Side-chain substitutions in a nanobody against a Rhizobium DUF6894 protein

The target was a DUF6894 domain-containing protein from an unclassified Rhizobium.

Target sequence: MTMFYFAEQDREGVVEPDIGFDLPDLQAAIDYARDALSDMALDGLPIGNGARYAVTVLGPDRSPIVMVSLRLSLEFCGGSKEHENRSNRDT

Starting nanobody, numbered sequentially along the chain: QVQLQESGGGLVQAGGSLRLSCATSTHLSDRYAMAWFRQAPGKEREFVAVLSRSGGRTDYANSVKNRFTISRDNAKNTVYLQMNSLKPEDTAVYYCAALPMYSAGYSESLYLNWGQGTQVTVSS

A model of the two together, with the target as the first chain:
Amino acid sequence: MTMFYFAEQDREGVVEPDIGFDLPDLQAAIDYARDALSDMALDGLPIGNGARYAVTVLGPDRSPIVMVSLRLSLEFCGGSKEHENRSNRDT
Amino acid sequence: QVQLQESGGGLVQAGGSLRLSCATSTHLSDRYAMAWFRQAPGKEREFVAVLSRSGGRTDYANSVKNRFTISRDNAKNTVYLQMNSLKPEDTAVYYCAALPMYSAGYSESLYLNWGQGTQVTVSS
Repeated sequence: MTMFYFAEQDREGVVEPDIGFDLPDLQAAIDYARDALSDMALDGLPIGNGARYAVTVLGPDRSPIVMVSLRLSLEFCGGSKEHENRSNRDT
Repeated sequence: QVQLQESGGGLVQAGGSLRLSCATSTHLSDRYAMAWFRQAPGKEREFVAVLSRSGGRTDYANSVKNRFTISRDNAKNTVYLQMNSLKPEDTAVYYCAALPMYSAGYSESLYLNWGQGTQVTVSS
């Protein structure tokens, strides 16, 4: 059992952790973070291109260990033919 | 710390209904994921129902699914467990619990804030 803290970033902002949770290992903390993100997404995906929900797992000293996150990305497949980040000599 | 107080338990005949209430100490009912657990004599405490902090997700133990409903009234700072079609197997002390996190967990070890419990007895 190890003490973990969670900083959750949802649509409303970041909620700083007040209390810790005694969990079997880091994987259990990551699994909880994934469940929280799933529930945030169920309530609605992040609004805007590149918007993010995140859950940061913190250790016993409240130092960050891992951030588990999801992002919404919009990429138009046929409307724009820009190749700005590619070497385009061959085209 | 949030303080929780269960009420509404009692003796009821099989097939009957009860509504349990869990009053919270302040305007904090929408800042917590909430759960109901129960413990029958000689058994381990088991999850009954969970409600995410937003209220967007609920889930239930298979043994109570379609018979029990968790809900929340933010204006009253109260979480409810509506129990219908009660069976003798539902006899237990019922506890509400709070988790200051987005998602409700199913393990009792995640919950640090508990009510004192209310007895539900279902006679056959």

Every structure and every effect on binding described here was computed, and none was measured.

Round 1 put histidine in place of the binder's Arg53 in CDR2, with leucine in place of Met101 and histidine in place of Tyr102 in CDR3. The variant ranked lower than the starting design, which remained the reference. Arg53 had formed salt bridges with target Glu8 and Asp10, Met101 had rested against target Phe6, Phe21 and Tyr32, and Tyr102 had hydrogen-bonded to target Asp43. The variant could not be placed reliably, leaving the cause unresolved.

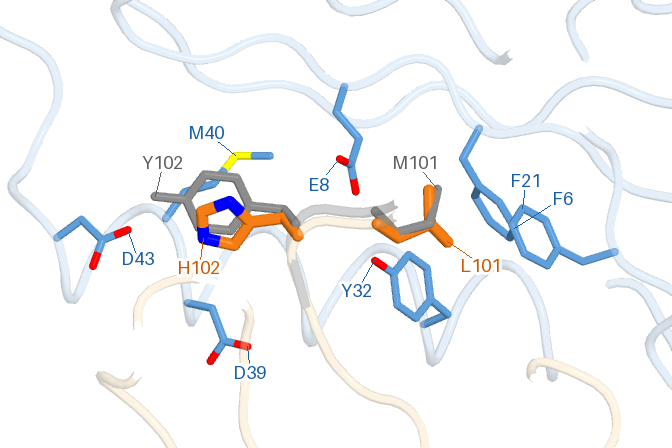
Histidine in place of Tyr102 and leucine in place of Met101, with old side chains gray, new ones orange, and target residues including Phe21, Tyr32 and Asp43 blue. Only one of the repeated predictions is pictured each time, with dashes for its possible hydrogen bonds; the text goes by what most predictions agree on, which may be fewer bonds.

Round 2 tried serine in place of Gly56 in CDR2 and arginine in place of both Tyr102 and Ser103 in CDR3, for a predicted loss. Arg102 paired with target Asp10 and Glu12, and Arg103 with target Asp39 and Asp43. However, the binder shifted, losing Arg53's salt bridges and the backbone hydrogen bonds to target Tyr32. Matching this acidic surface with more positive charge was apparently not enough.

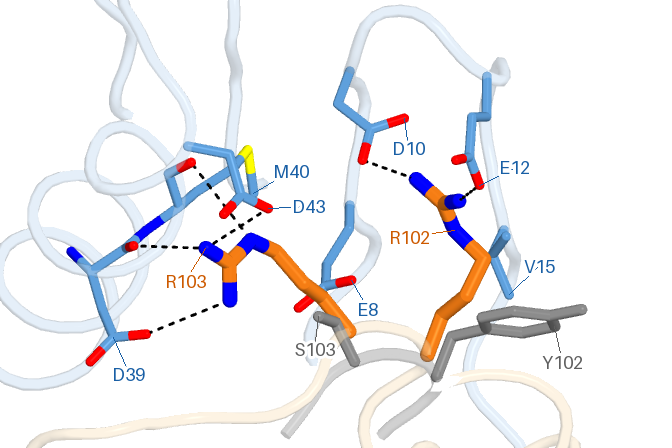
Arginine in place of Tyr102 and Ser103 near target Asp10, Glu12, Asp39 and Asp43, with the old binder overlaid on the new pose.

In round 3, phenylalanine in place of Arg57 in CDR2 and isoleucine in place of Leu112 in CDR3 brought a large predicted loss. Arg57 had formed a salt bridge with target Asp39, and Leu112 had touched target Ile19. Phenylalanine cannot supply that charge, but without a dependable model of the complex neither substitution could be singled out.

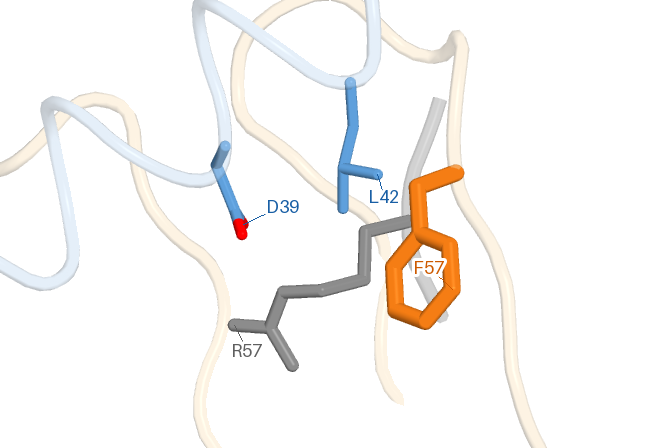
Phenylalanine in place of Arg57, with target Asp39 and Leu42.

Round 4 introduced arginine in place of Ser54 in CDR2 and proline in place of Leu112. The pair ranked higher and became the reference. Where Ser54 had hydrogen-bonded to target Asp43, Arg54 reached a salt bridge with target Asp10 and lay against Glu12 and Asp43. Pro112 kept the contact with target Ile19, and binder Gly56 gained a backbone hydrogen bond to target Asp43.

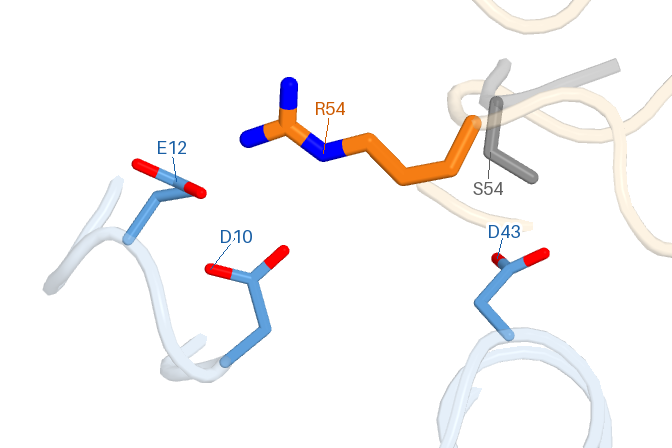
Arginine in place of Ser54, with target Asp10, Glu12 and Asp43.

Round 5 combined methionine in place of Arg31 in CDR1, isoleucine in place of Ser103 and tyrosine in place of Pro112. Together they were expected to reduce affinity sharply. Arg31 had only grazed the target, whereas Ser103 had hydrogen-bonded to target Tyr32, Asp35 and Asp39, and Pro112 had met target Ile19. Losing the serine hydroxyl may have mattered, but no trustworthy pose emerged to show it.

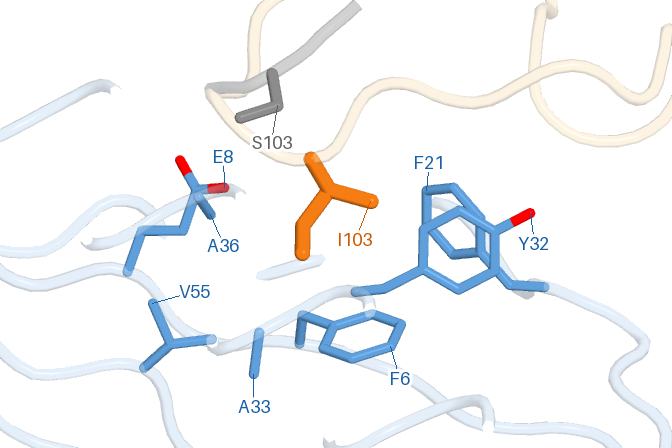
Isoleucine in place of Ser103, with target Phe6, Phe21, Tyr32 and Ala36.

Round 6 put leucine back in place of Pro112 and ranked lower. Both residues lay against target Ile19, so the contacts did not explain the difference. Proline was helping in its own right, perhaps because its ring restrained the end of CDR3.

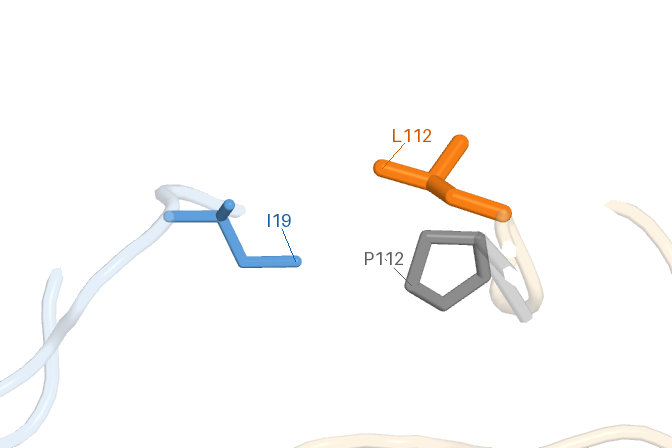
Leucine in place of Pro112, with target Ile19.

Asparagine in place of Arg57 gave a predicted loss in round 7. It still touched target Asp39 and Leu42, but the salt bridge to Asp39 became a hydrogen bond from a neutral amide. This suggested that positive charge mattered beside the acidic helix.

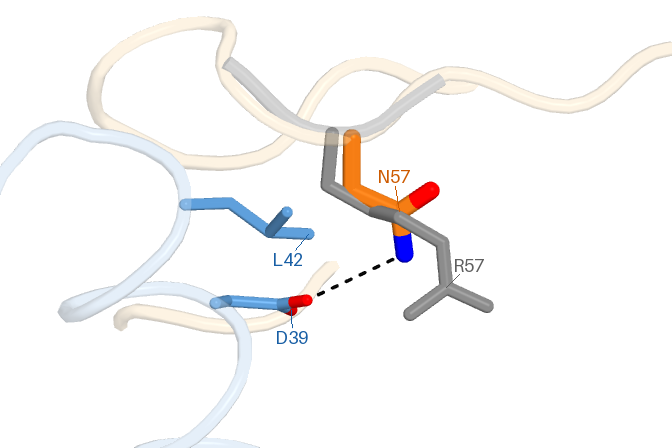
Asparagine in place of Arg57, with target Asp39 and Leu42.

With threonine in place of Ser103 and glutamine in place of Leu110, both in CDR3, round 8 ranked lower. Thr103 kept the hydrogen bond to target Asp39 and added packing against Ala36, but lost serine's bonds to target Tyr32 and Asp35. Its extra methyl group may have fitted poorly there. Either residue at binder position 110 merely brushed target Phe21.

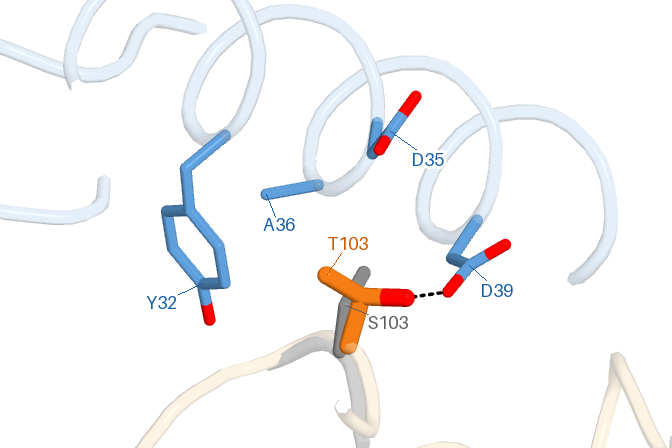
Threonine in place of Ser103, with target Tyr32, Asp35, Ala36 and Asp39.

Round 9 tested tyrosine in place of Ser103, which was expected to reduce affinity. The ring lay along target Tyr32, Asp35 and Ala36, but serine's hydrogen bonds disappeared. In this pose, a small polar residue seemed to suit the helix better than a bulky one.

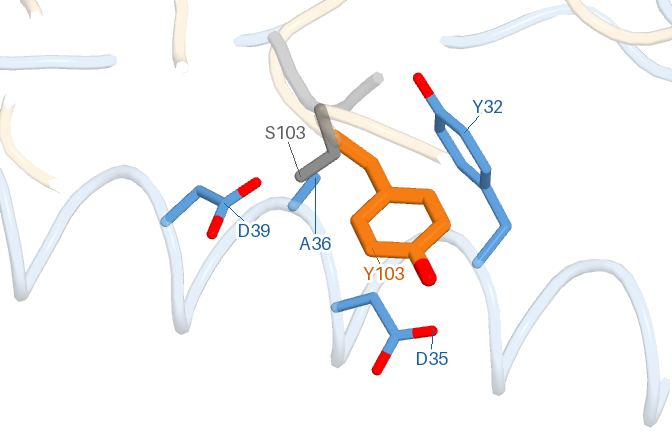
Tyrosine in place of Ser103, with target Tyr32, Asp35, Ala36 and Asp39.

In round 10, glutamine in place of Leu110 left the ranking essentially unchanged and was not kept. Like leucine, it hardly reached target Phe21, although binder Arg53 traded its salt bridge with target Asp10 for contact with Val15. This pointed to threonine as the likely source of the predicted loss in round 8.

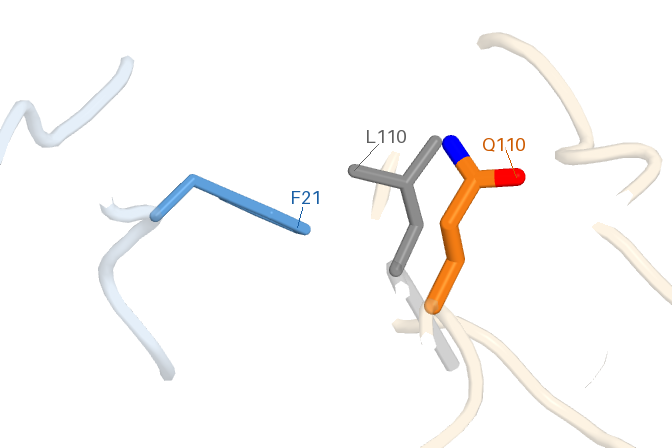
Glutamine in place of Leu110, with target Phe21.

Round 11 put histidine in place of Arg54, asparagine in place of Tyr102 and alanine in place of Pro112. The result was a predicted loss. The binder sat differently, with neither His54 nor Ala112 in consistent contact. Asn102 retained a backbone hydrogen bond to target Glu8 but lacked tyrosine's contacts with target Asp39, Met40 and Asp43. Shortening all three side chains probably removed support for the pose.

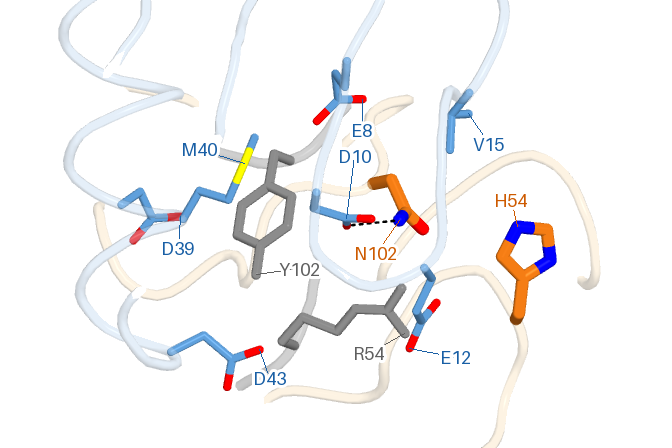
Asparagine in place of Tyr102 and histidine in place of Arg54, with target Glu8, Asp10, Met40 and Asp43.

Round 12 brought together serine in place of Arg54, threonine in place of Ser103 and glutamine in place of Leu110. This gave a predicted gain, and all three entered the reference. The binder shifted, and position 103 gave up its hydrogen bonds to the helix. Thr103 instead nestled against target Phe6, Phe21 and Tyr32 and hydrogen-bonded to Glu8, while Gln110 settled onto target Phe21.

In CDR2, the salt bridges from positions 53 and 54 were lost, and Ser52, Ser54 and the Arg53 backbone all hydrogen-bonded to target Asp39. Only Ser54 distinguished this design from that of round 8, so removing the arginine plausibly freed the binder to move. A substitution's value evidently depended on the residues accompanying it.

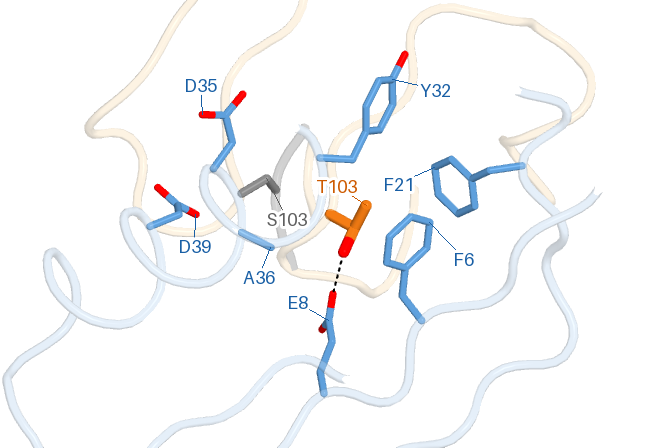
Threonine in place of Ser103, with target Phe6, Glu8, Phe21, Tyr32 and Asp39.

Serine in place of Thr103 ranked far lower in round 13. It preserved the hydrogen bonds to target Glu8 and the contact with Phe21, but no longer reached target Phe6 or Tyr32. In the shifted pose, threonine's methyl group appeared to provide important packing against these aromatic rings.

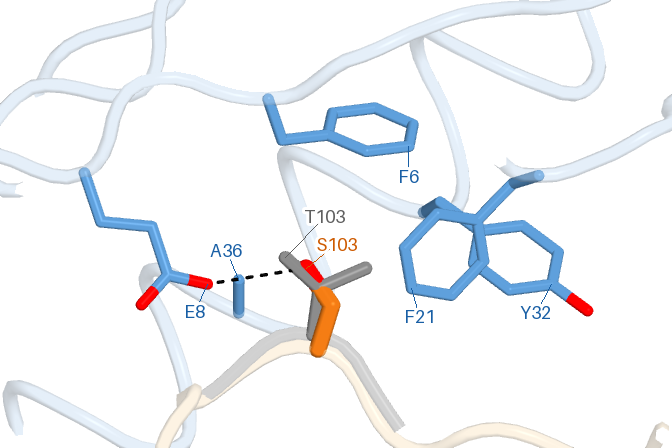
Serine in place of Thr103, with target Phe6, Glu8, Phe21 and Tyr32.

Round 14 tested leucine in place of Thr103, which was expected to enhance affinity and was carried into the reference. Leucine gave up the side-chain hydrogen bond to target Glu8 but kept the backbone one. It retained the aromatic contacts and added packing against target Glu8 and Ala36. Filling this largely hydrophobic patch seemed worth more than the hydroxyl.

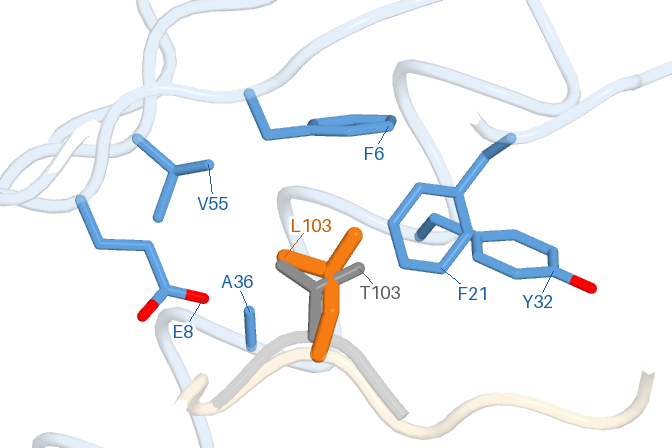
Leucine in place of Thr103, with target Phe6, Phe21, Tyr32 and Ala36.

In round 15, glutamine in place of Arg31 ranked about level with the reference and was not adopted. Neither side chain made lasting contact with the target, consistent with this CDR1 position lying outside the interface.

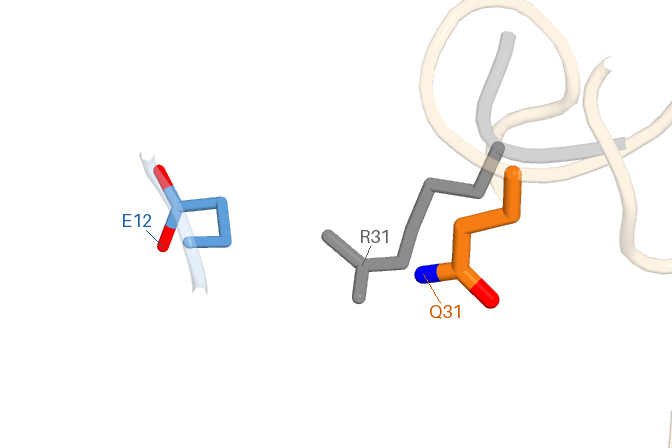
Glutamine in place of Arg31, with target Glu12.

Round 16 put arginine in place of Ser52 in CDR2, for a predicted loss. Serine's hydrogen bond to target Asp39 gave way to salt bridges with Asp35 and Asp39, but binder Arg53 and Ser54 lost their own hydrogen bonds to Asp39. The long side chain apparently disrupted more than it added.

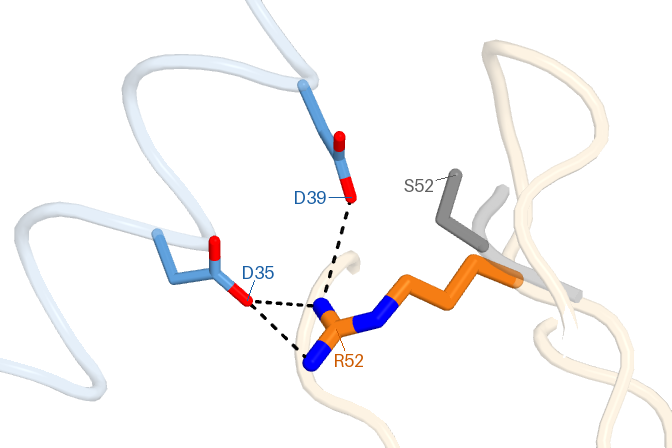
Arginine in place of Ser52, with target Asp35 and Asp39.

Leucine in place of Gln110 ranked lower in round 17. Both rested on target Phe21, and the contacts offered no explanation. A choice that had made little difference in round 10 now favored glutamine.

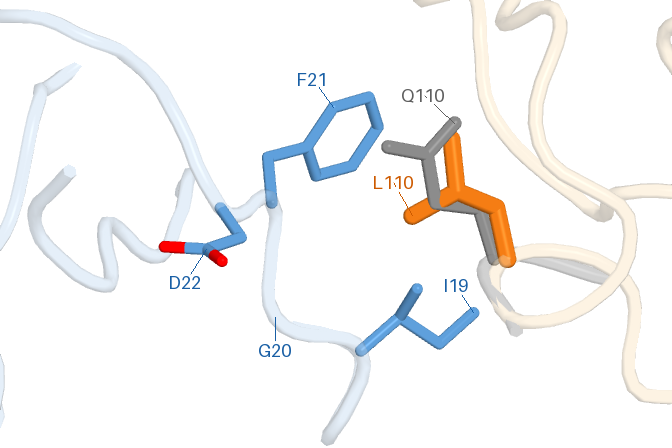
Leucine in place of Gln110, with target Ile19, Gly20, Phe21 and Asp22.

The best design was that of round 14, which ranked far higher than the start and had a confidently predicted interface. It carried leucine in place of Ser103, glutamine in place of Leu110 and proline in place of Leu112.

Final sequence: QVQLQESGGGLVQAGGSLRLSCATSTHLSDRYAMAWFRQAPGKEREFVAVLSRSGGRTDYANSVKNRFTISRDNAKNTVYLQMNSLKPEDTAVYYCAALPMYLAGYSESQYPNWGQGTQVTVSS

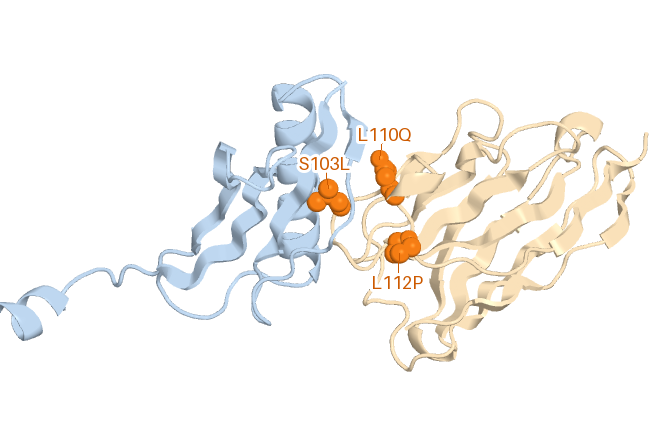
The whole final complex, with the target pale blue, the binder pale orange and side chains that differ from the start as orange spheres.

Overall, the predictions favored a binder whose CDR3 covered the target's aromatic patch of Phe6, Phe21 and Tyr32. Once binder position 103 faced that patch, hydrophobic leucine ranked above threonine, and threonine far above serine. Beside it, Met101 lay against target Pro17 and Phe21, and Tyr102 spanned from target Glu8 to Met40 and Asp43, though neither was varied alone. Glutamine was preferred at binder position 110, against target Phe21, and proline at 112, against target Ile19.

Along the target's acidic helix, the predictions favored small hydrogen-bonding serines at binder positions 52 and 54 around target Asp39, with Arg57 retained as a positive partner for target Asp35. They argued against leucine at 110 or 112, against combinations that removed Tyr102, and against extra arginines whose salt bridges came at the expense of existing hydrogen bonds.